Engineer: The target is the probable mitochondrial tetraacyldisaccharide 4'-kinase (LPXK) of Arabidopsis thaliana: IASSLYGVALQIRRSLYRYSLLQKHRLPVPVISVGNLSWGGNGKTPMVEYISQFLVDSGLTPLILTRGYAGGDEVKMLERHLRGGPVKIGVGANRAATAALFLDKYGCVDSSSLRSFFDLHERAQVWTISEKIGCIILDDGMQHWSLSRDLEIVMLNGLNPWGNGHLMPHGPLREPLLALERADVAVVHHVDLITKQSLRDIENMIQGFKKSIPIFYSKMVPKYLFDVKNARSHVALEALRCASVLCVSAIGSADAFVKSIEMTGAHYVDRLDFSDHHLFEAEDVETMSRRAKGLEHKSNCKPIIVVTEKDYDRDPEILKCLDSYTVLVLCSELQITPILETDVDSFNYTLMKALAAKFYVSS

The starting binder is a nanobody: QVQLVESGGGVVQPGRSLRLSCAASGFTFSDYAMGWYRQAPGKQRELVASISSGGDTINYADSVKGRFTISRDNSKNTMYLQMNSLKPEDTAVYYCARFQVYETSGKYEVFDYWGQGTQVTVSS

In silico complex, binder last:
Amino acid sequence: IASSLYGVALQIRRSLYRYSLLQKHRLPVPVISVGNLSWGGNGKTPMVEYISQFLVDSGLTPLILTRGYAGGDEVKMLERHLRGGPVKIGVGANRAATAALFLDKYGCVDSSSLRSFFDLHERAQVWTISEKIGCIILDDGMQHWSLSRDLEIVMLNGLNPWGNGHLMPHGPLREPLLALERADVAVVHHVDLITKQSLRDIENMIQGFKKSIPIFYSKMVPKYLFDVKNARSHVALEALRCASVLCVSAIGSADAFVKSIEMTGAHYVDRLDFSDHHLFEAEDVETMSRRAKGLEHKSNCKPIIVVTEKDYDRDPEILKCLDSYTVLVLCSELQITPILETDVDSFNYTLMKALAAKFYVSS
Amino acid sequence: QVQLVESGGGVVQPGRSLRLSCAASGFTFSDYAMGWYRQAPGKQRELVASISSGGDTINYADSVKGRFTISRDNSKNTMYLQMNSLKPEDTAVYYCARFQVYETSGKYEVFDYWGQGTQVTVSS
Repeated sequence: IASSLYGVALQIRRSLYRYSLLQKHRLPVPVISVGNLSWGGNGKTPMVEYISQFLVDSGLTPLILTRGYAGGDEVKMLERHLRGGPVKIGVGANRAATAALFLDKYGCVDSSSLRSFFDLHERAQVWTISEKIGCIILDDGMQHWSLSRDLEIVMLNGLNPWGNGHLMPHGPLREPLLALERADVAVVHHVDLITKQSLRDIENMIQGFKKSIPIFYSKMVPKYLFDVKNARSHVALEALRCASVLCVSAIGSADAFVKSIEMTGAHYVDRLDFSDHHLFEAEDVETMSRRAKGLEHKSNCKPIIVVTEKDYDRDPEILKCLDSYTVLVLCSELQITPILETDVDSFNYTLMKALAAKFYVSS
Repeated sequence: QVQLVESGGGVVQPGRSLRLSCAASGFTFSDYAMGWYRQAPGKQRELVASISSGGDTINYADSVKGRFTISRDNSKNTMYLQMNSLKPEDTAVYYCARFQVYETSGKYEVFDYWGQGTQVTVSS
């Protein structure tokens, strides 16, 4: 045991020496931090996933660094969404040590190649994807001051941006609001669920702290489903068209979930709403079965049961007990929304431009 | 001080089952991913199974998939390994380990503490 602890310490020390020549507390690849100003990570993890997929599509392998709190539903969802691709997801309390260990293991894209990539980001050909790490994304990174970042993205929950349930200035006494001065980009999430006036109030507050900060908007959009008995399955939303669907959820926004299913073109939609955070039990599975049998009688076809990712991740195994029915999990993705006809490419361009700037400061 | 104490080892016949336990103390158990390693005589230590801090991400070595089940009870600060359909090749000292850092795919782990180990012997 003592030799393994010594070996880890030596490995960390070697990695820190290897990279210490670049700049004080800087990593040899671009670093993006995604954080927020209030409790709850609404939009933060989906944004980490969005950026990761954009980088992969552009030809770079990202490393996501997260602390991995207990109850890690969000880490599990992130891994499930990114499985099979080149993204590395490192979990550890010390982000700098985790970064050093992964960079030592997998290598990093050299500085000249990164400079070329970012200077020529509109190239006709995407590079062959490499296991070498080309960019690091700090999940919930605003509090990690020991790591230099090249881009600070702040996510704001449009439904509760200030942590007190009100948009009035009475809430900005919190330390998180002062952090807006350090943000490079702000993103207002759930813009499809708030009024234009609420959005304007949020924008005014942000600009009160940093007048010229770019502000972008996002929402969650349903994309596909998977079968609870095969988490690797991929079922198109169109499979629900003309179907009978029983929506089962234990979330705070059951109406939004049901509306998403209705928009697929399902013929019959019934719902079974449990209280938020309810853990499904055997009695609940029996209730789901009875409700599904009732819908089957009314619609003359066997219904499909659909649940949210949150409900699936709480206890994936309990839902497999519904042997008589197909049970699908609705999977959604973050979308940058052009509310005022803002170009979606503007966010991606801002991201690439900010990352490119890392290489001009060095020279 | 971090302590990891394994129990539940023994001598069993092939095809039978054992359940290993790892009692943890000296740290906030629910904050750490954990794993089971084994070391057969004359061989290097190998990862058998790993489990995330919340229990929602689980990885197994190919040699034990479908036979072993890792679990944890954060309220009791305890990790378990249910070993079914045991084979003579499973004979080893089994160690409980705490991860300093891990990759969610299970392809890269660095651990900083482990226990004394418990012997599992599978023979007729």

How does it sit?

Analyst: Every structure and binding outcome here is computed, with no experiment behind it. Numbering is sequential along each chain, not by an antibody scheme.

CDR3 supplies most of the interface. Its Tyr102 and Thr104 form backbone hydrogen bonds with target strand residues Val91 and Ile89. Binder Val101, Glu103 and Tyr108 cover a helical target patch comprising Thr98, Leu101, Phe102, Lys105 and Tyr106. In CDR1, Asp31 forms a salt bridge with target Arg67, while CDR2 reaches target Gly68, Gly72 and Lys76.

Engineer: What does p.Glu103Tyr + p.Val110Asp do to the binder?

Analyst: It is predicted to bind far worse. Binder Glu103 originally lies against target Phe102 and hydrogen-bonds to target Tyr106, while binder Val110 grazes target Leu101. The mutant cannot be placed reliably, so its contacts are unknown.

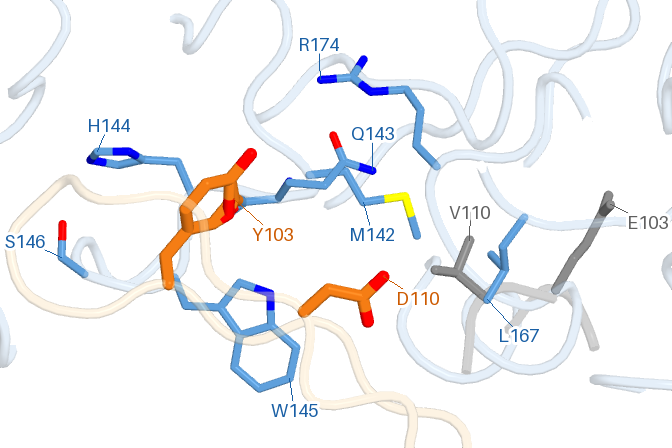
Close-up of p.Glu103Tyr + p.Val110Asp, with the old binder overlaid on the new pose, old side chains gray, new ones orange and target residues, including His144 and Trp145, blue. In every panel, a dashed line is a polar contact in that particular model; the text counts only contacts that most of the models share.

Engineer: And p.Ser50Val + p.Asn59Tyr + p.Phe99Val?

Analyst: Predicted binding is about the same, so the starting design stays. None of these positions steadily touches the target, before or after. Elsewhere, binder Asp31 loses its salt bridge, and binder Asp56 trades contact with target Lys76 for a hydrogen bond to target Gly71's backbone.

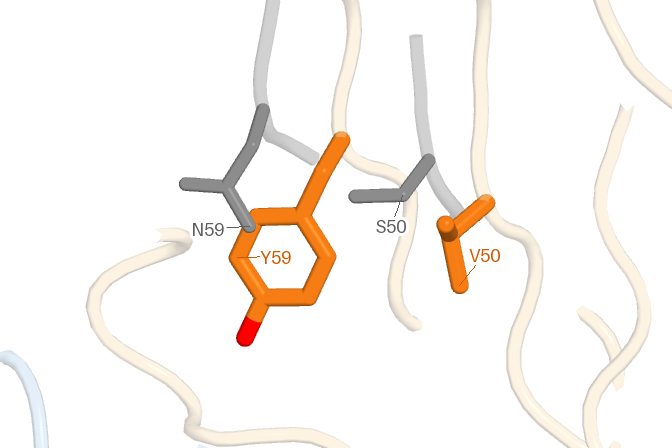
Mutations p.Ser50Val + p.Asn59Tyr, with no target residue close enough to draw.

Engineer: What about p.Val101Ala + p.Asp112Met?

Analyst: This mutant is predicted to bind far worse and has no dependable pose. Binder Val101 normally nestles against target Thr98, Leu101 and Phe102, whereas binder Asp112 has no stable contact. Alanine may leave that hydrophobic patch underfilled, though methionine could also contribute.

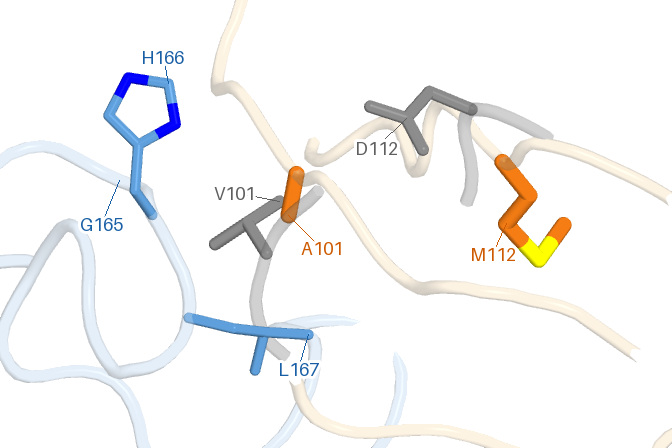
Overlay for p.Val101Ala + p.Asp112Met, with target His166 and Leu167.

Engineer: How does p.Ala33Tyr + p.Phe99Val fare?

Analyst: It is predicted to bind better and becomes the best design so far. Unlike alanine, binder Tyr33 reaches target Val91, while binder position 99 still has no steady contact. The added packing may help, but the mutations' effects cannot be separated.

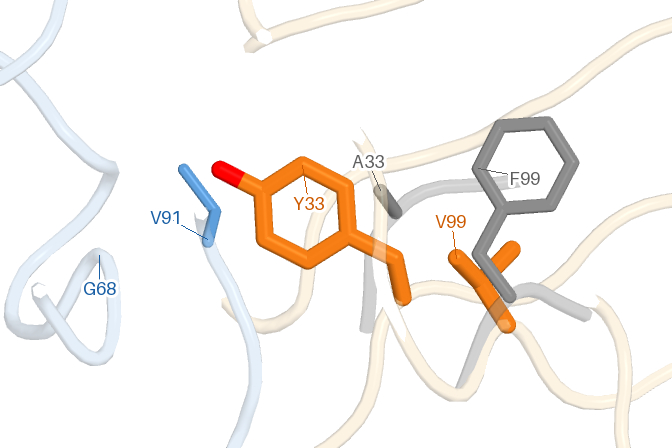
Mutations p.Ala33Tyr + p.Phe99Val with target Gly68 and Val91.

Engineer: From there, p.Tyr33Ala + p.Ser53Tyr?

Analyst: Predicted binding hardly changes, and neither is kept. Binder position 33 lets go of target Val91. Where serine only brushed target Gly68, binder Tyr53 covers the target's Gly68, Tyr69 and Ala70 and hydrogen-bonds to that loop's backbone. Gain and loss may cancel.

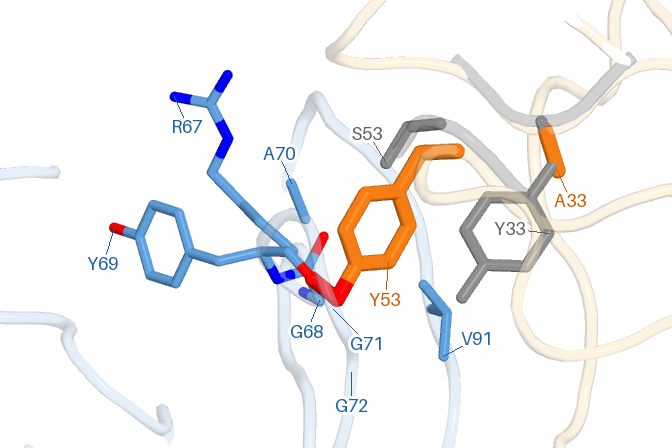
Mutations p.Tyr33Ala + p.Ser53Tyr with target Gly68, Tyr69 and Val91.

Engineer: What happens with p.Glu103Val + p.Val110Asn?

Analyst: Binding is predicted to be far worse, with no trustworthy placement. Valine cannot reproduce binder Glu103's hydrogen bond to target Tyr106, and asparagine puts a polar group where binder Val110 met target Leu101. Either could be responsible.

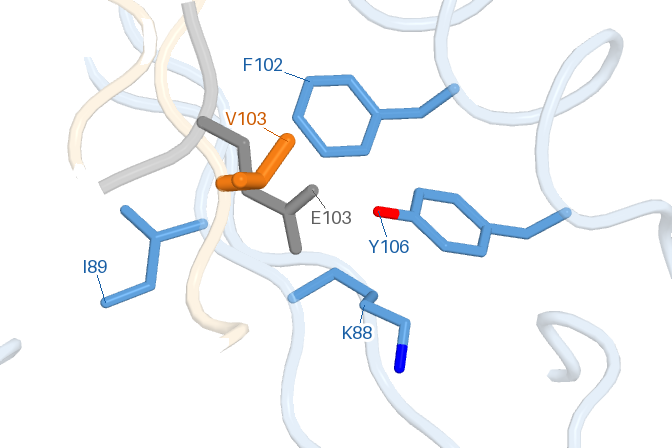
Mutation p.Glu103Val with target Phe102 and Tyr106.

Engineer: And p.Asp56Ser + p.Thr57Asp?

Analyst: The pair is predicted to bind about equally well and is not retained. Binder position 56 swaps a salt bridge with target Lys76 for a hydrogen bond, and position 57 loses contact with that lysine. A new hydrogen bond from binder Ser53 to target Gly71's backbone may compensate.

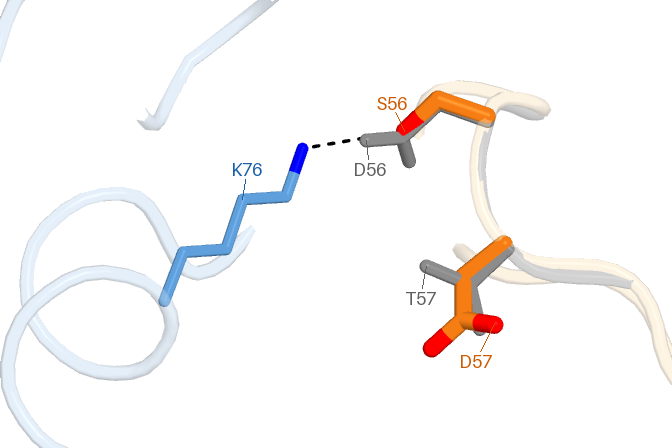
Overlay for p.Asp56Ser + p.Thr57Asp, with target Lys76.

Engineer: What comes of p.Tyr33Trp + p.Thr57Tyr?

Analyst: Predicted binding is level, so the best design so far stands. Binder Trp33 still meets target Val91, though binder Tyr102 stops packing there. Binder Tyr57 keeps threonine's contact with target Lys76, hydrogen-bonds to its backbone and adds target Val75, without net benefit.

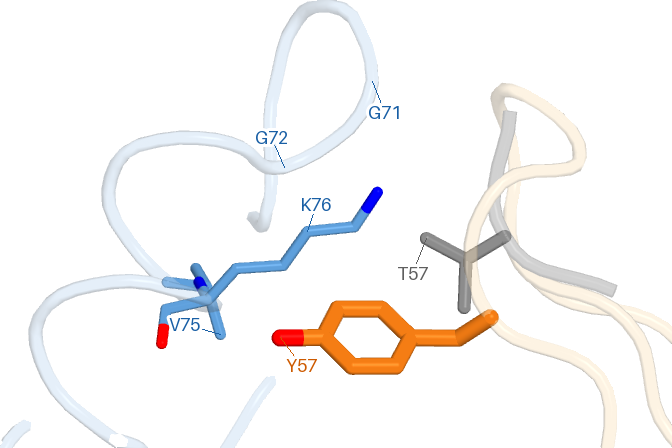
Mutation p.Thr57Tyr with target Val75 and Lys76.

Engineer: And p.Tyr33Ala + p.Thr57Tyr?

Analyst: This one is predicted to bind slightly better, and both mutations carry forward. Binder Ala33 gives up target Val91, and binder Tyr57 only skims the target's Val75, Lys76 and Glu79. These contacts do not explain the gain.

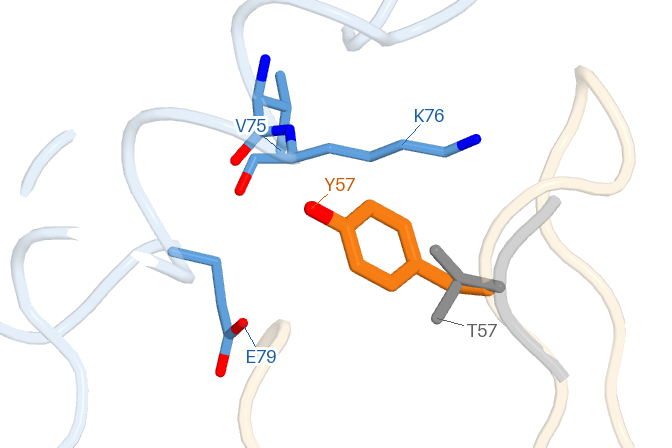
Overlay for p.Thr57Tyr, with target Val75, Lys76 and Glu79.

Engineer: How about p.Asp31Gln + p.Gln100Asn + p.Tyr108Phe?

Analyst: It is predicted to bind worse. Neutral binder Gln31 loses the salt bridge to target Arg67, and the shorter binder Asn100 scarcely reaches target Leu101. Binder Phe108 preserves the ring's packing but, lacking a hydroxyl, loses the hydrogen bond to that leucine's backbone. Any of these losses could matter.

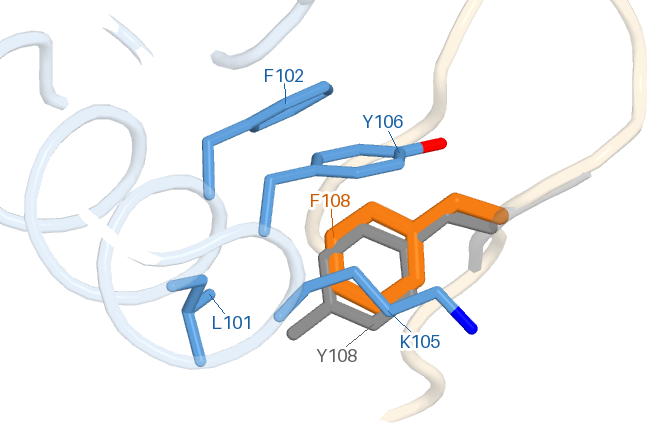
Mutation p.Tyr108Phe with target Leu101, Phe102 and Lys105.

Engineer: What does p.Ala33Tyr do alone?

Analyst: The mutant is predicted to bind worse, so alanine stays. Binder Tyr33 now merely grazes target Gly68 instead of resting on target Val91. Its value appears to depend on its surroundings, which now include binder Tyr57.

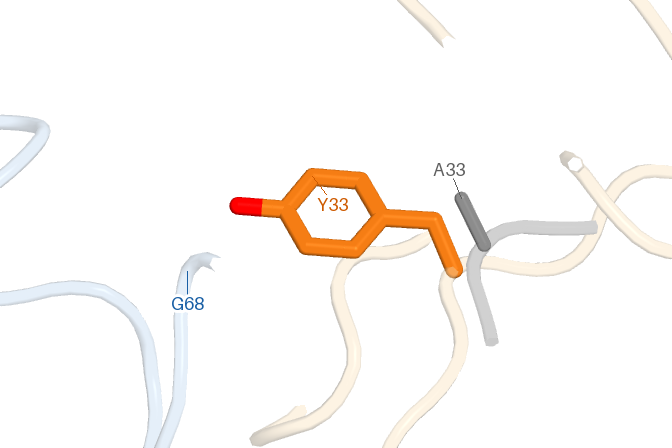
Mutation p.Ala33Tyr with target Gly68.

Engineer: And p.Ser53His + p.Val101Ile + p.Tyr102Leu?

Analyst: Worse binding is predicted. Binder His53 gains hydrogen bonds to the backbone of target Tyr69 and Ala70, and binder Ile101 keeps valine's partners. Binder Leu102 retains the backbone bond to target Val91 but no longer packs against it. Losing the aromatic ring may outweigh the additions.

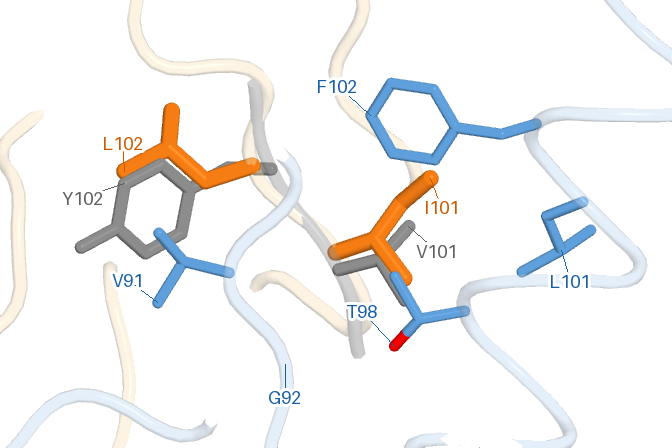
Mutations p.Val101Ile + p.Tyr102Leu with target Val91, Thr98, Leu101 and Phe102.

Engineer: What about p.Ser50Leu + p.Ser52Leu + p.Tyr102Trp + p.Glu109Arg?

Analyst: Together they are predicted to bind slightly better, giving a new best design so far. Binder Leu52 gains contact with target Gly68, and binder Trp102 keeps both the backbone bond and the packing at target Val91. Binder positions 50 and 109 still lack stable contacts. No single mutation can take the credit.

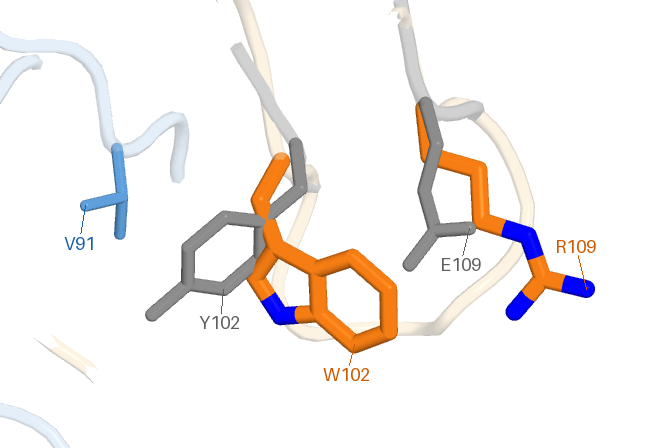
Mutations p.Tyr102Trp + p.Glu109Arg with target Val91.

Engineer: On that background, p.Asp56Thr + p.Trp102Val?

Analyst: It is predicted to bind worse, and the pose changes. Binder position 56 loses its hydrogen bond to target Gly72's backbone. Binder Val102 leaves target Val91 and only brushes target Lys105, consistent with a large ring helping to seat CDR3 on the strand.

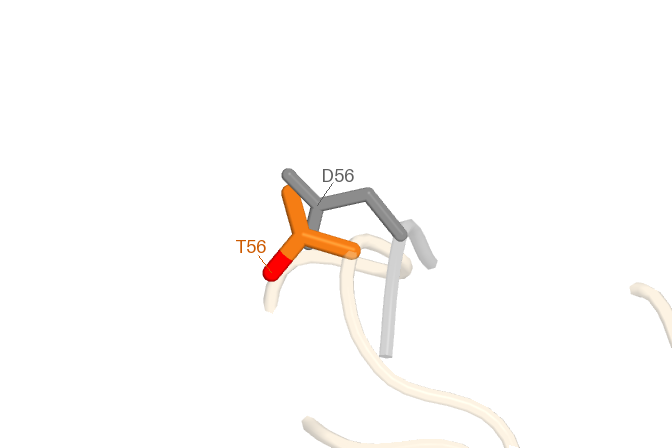
Overlay for p.Asp56Thr, with no target residue close enough to draw.

Engineer: And p.Ser53His + p.Tyr108Glu?

Analyst: Predicted binding is far worse, and no convincing pose emerges. Binder Ser53 has only glancing contacts beforehand, but binder Tyr108 spreads across target Leu101, Phe102 and Lys105. A carboxylate probably suits that largely nonpolar surface poorly, although its effect is not isolated.

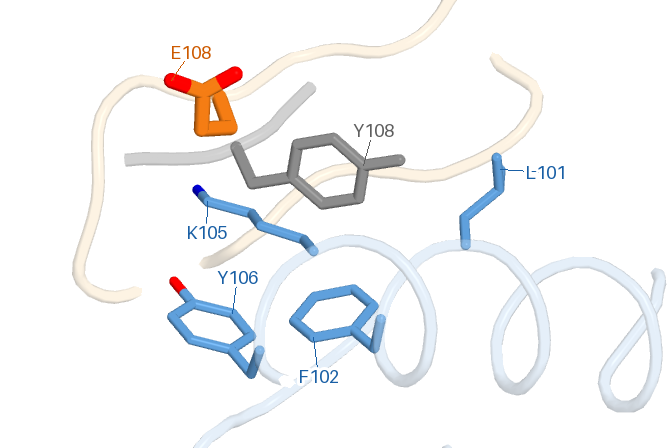
Mutation p.Tyr108Glu with target Leu101, Phe102 and Lys105.

Engineer: How does p.Gly35Ala + p.Leu52Ser + p.Gln100Lys compare?

Analyst: It is predicted to bind much the same and is set aside. Binder Ser52 loses target Gly68, binder Lys100 leans on target Leu101 as glutamine did, and binder position 35 has no steady contact either way. The contact at Gly68 thus looks dispensable.

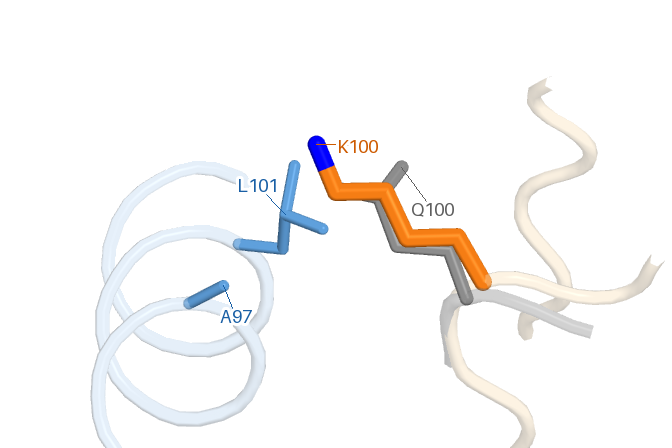
Mutation p.Gln100Lys with target Ala97 and Leu101.

Engineer: What about p.Leu52Ser + p.Tyr57Trp?

Analyst: This mutant is predicted to bind better and becomes the best design so far. Binder Ser52 again releases target Gly68. At binder position 57, tyrosine covers target Gly72, Val75 and Lys76, whereas tryptophan covers target Val75, Lys76 and Glu79. The broader ring may fit this helix face more fully, perhaps helped by the smaller serine.

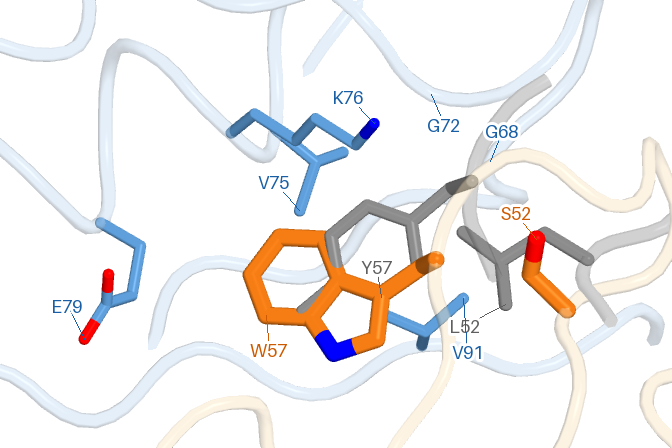
Mutations p.Leu52Ser + p.Tyr57Trp with target Gly68, Val75, Lys76 and Glu79.

Engineer: And p.Trp57Tyr + p.Gln100Tyr?

Analyst: That pair is predicted to bind worse. Binder Tyr100 keeps target Leu101 and adds target Ile12 and Ala97, but binder Tyr57 retains only a faint touch on target Lys76. Binder Tyr108 also loses its hydrogen bond, and binder Tyr32 its contact with target Ala93. The new packing apparently cannot offset these losses.

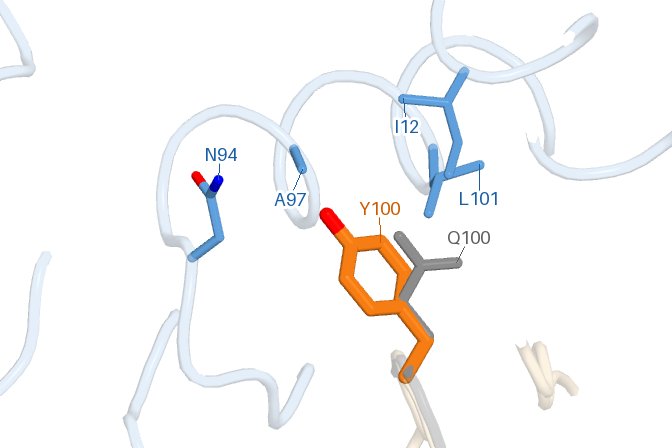
Overlay for p.Gln100Tyr, with target Ile12, Ala97 and Leu101.

Engineer: Which design is best overall?

Analyst: The one carrying p.Ser50Leu + p.Thr57Trp + p.Phe99Val + p.Tyr102Trp + p.Glu109Arg. It is predicted to bind far better than the start, with a confidently modelled interface. Its sequence is: QVQLVESGGGVVQPGRSLRLSCAASGFTFSDYAMGWYRQAPGKQRELVALISSGGDWINYADSVKGRFTISRDNSKNTMYLQMNSLKPEDTAVYYCARVQVWETSGKYRVFDYWGQGTQVTVSS

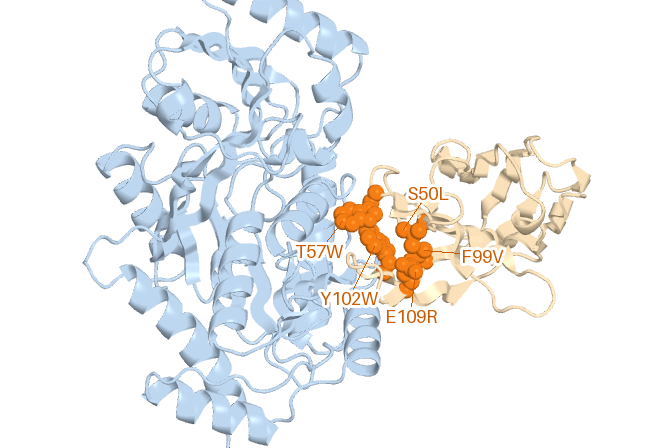
The whole final complex, with the target pale blue, the binder pale orange and side chains that differ from the start as orange spheres.

Engineer: So what does this target want from a binder?

Analyst: The predictions favor a CDR3 that holds both the strand and the adjoining helix. Binder positions 102 and 104 pair their backbones with target Val91 and Ile89, and tryptophan or tyrosine at 102 adds packing. Against the target helix around Leu101 and Phe102, the favored binder residues are a hydrophobic Val101, a Glu103 that hydrogen-bonds to target Tyr106, and a Tyr108 offering both ring and hydroxyl. In CDR2, they favor Trp57 across target Val75, Lys76 and Glu79.

Mutants that shrink binder Val101, replace binder Glu103 and Val110 together, or put a charge at binder position 108 fare worst, and those removing the ring at binder position 102 also fall back. All involve several mutations, so individual blame remains an inference. The predictions also discourage adding bulk for its own sake: tyrosine at binder position 33 depends on context, and mutants with extra contacts from binder positions 53 or 100 bring no net gain.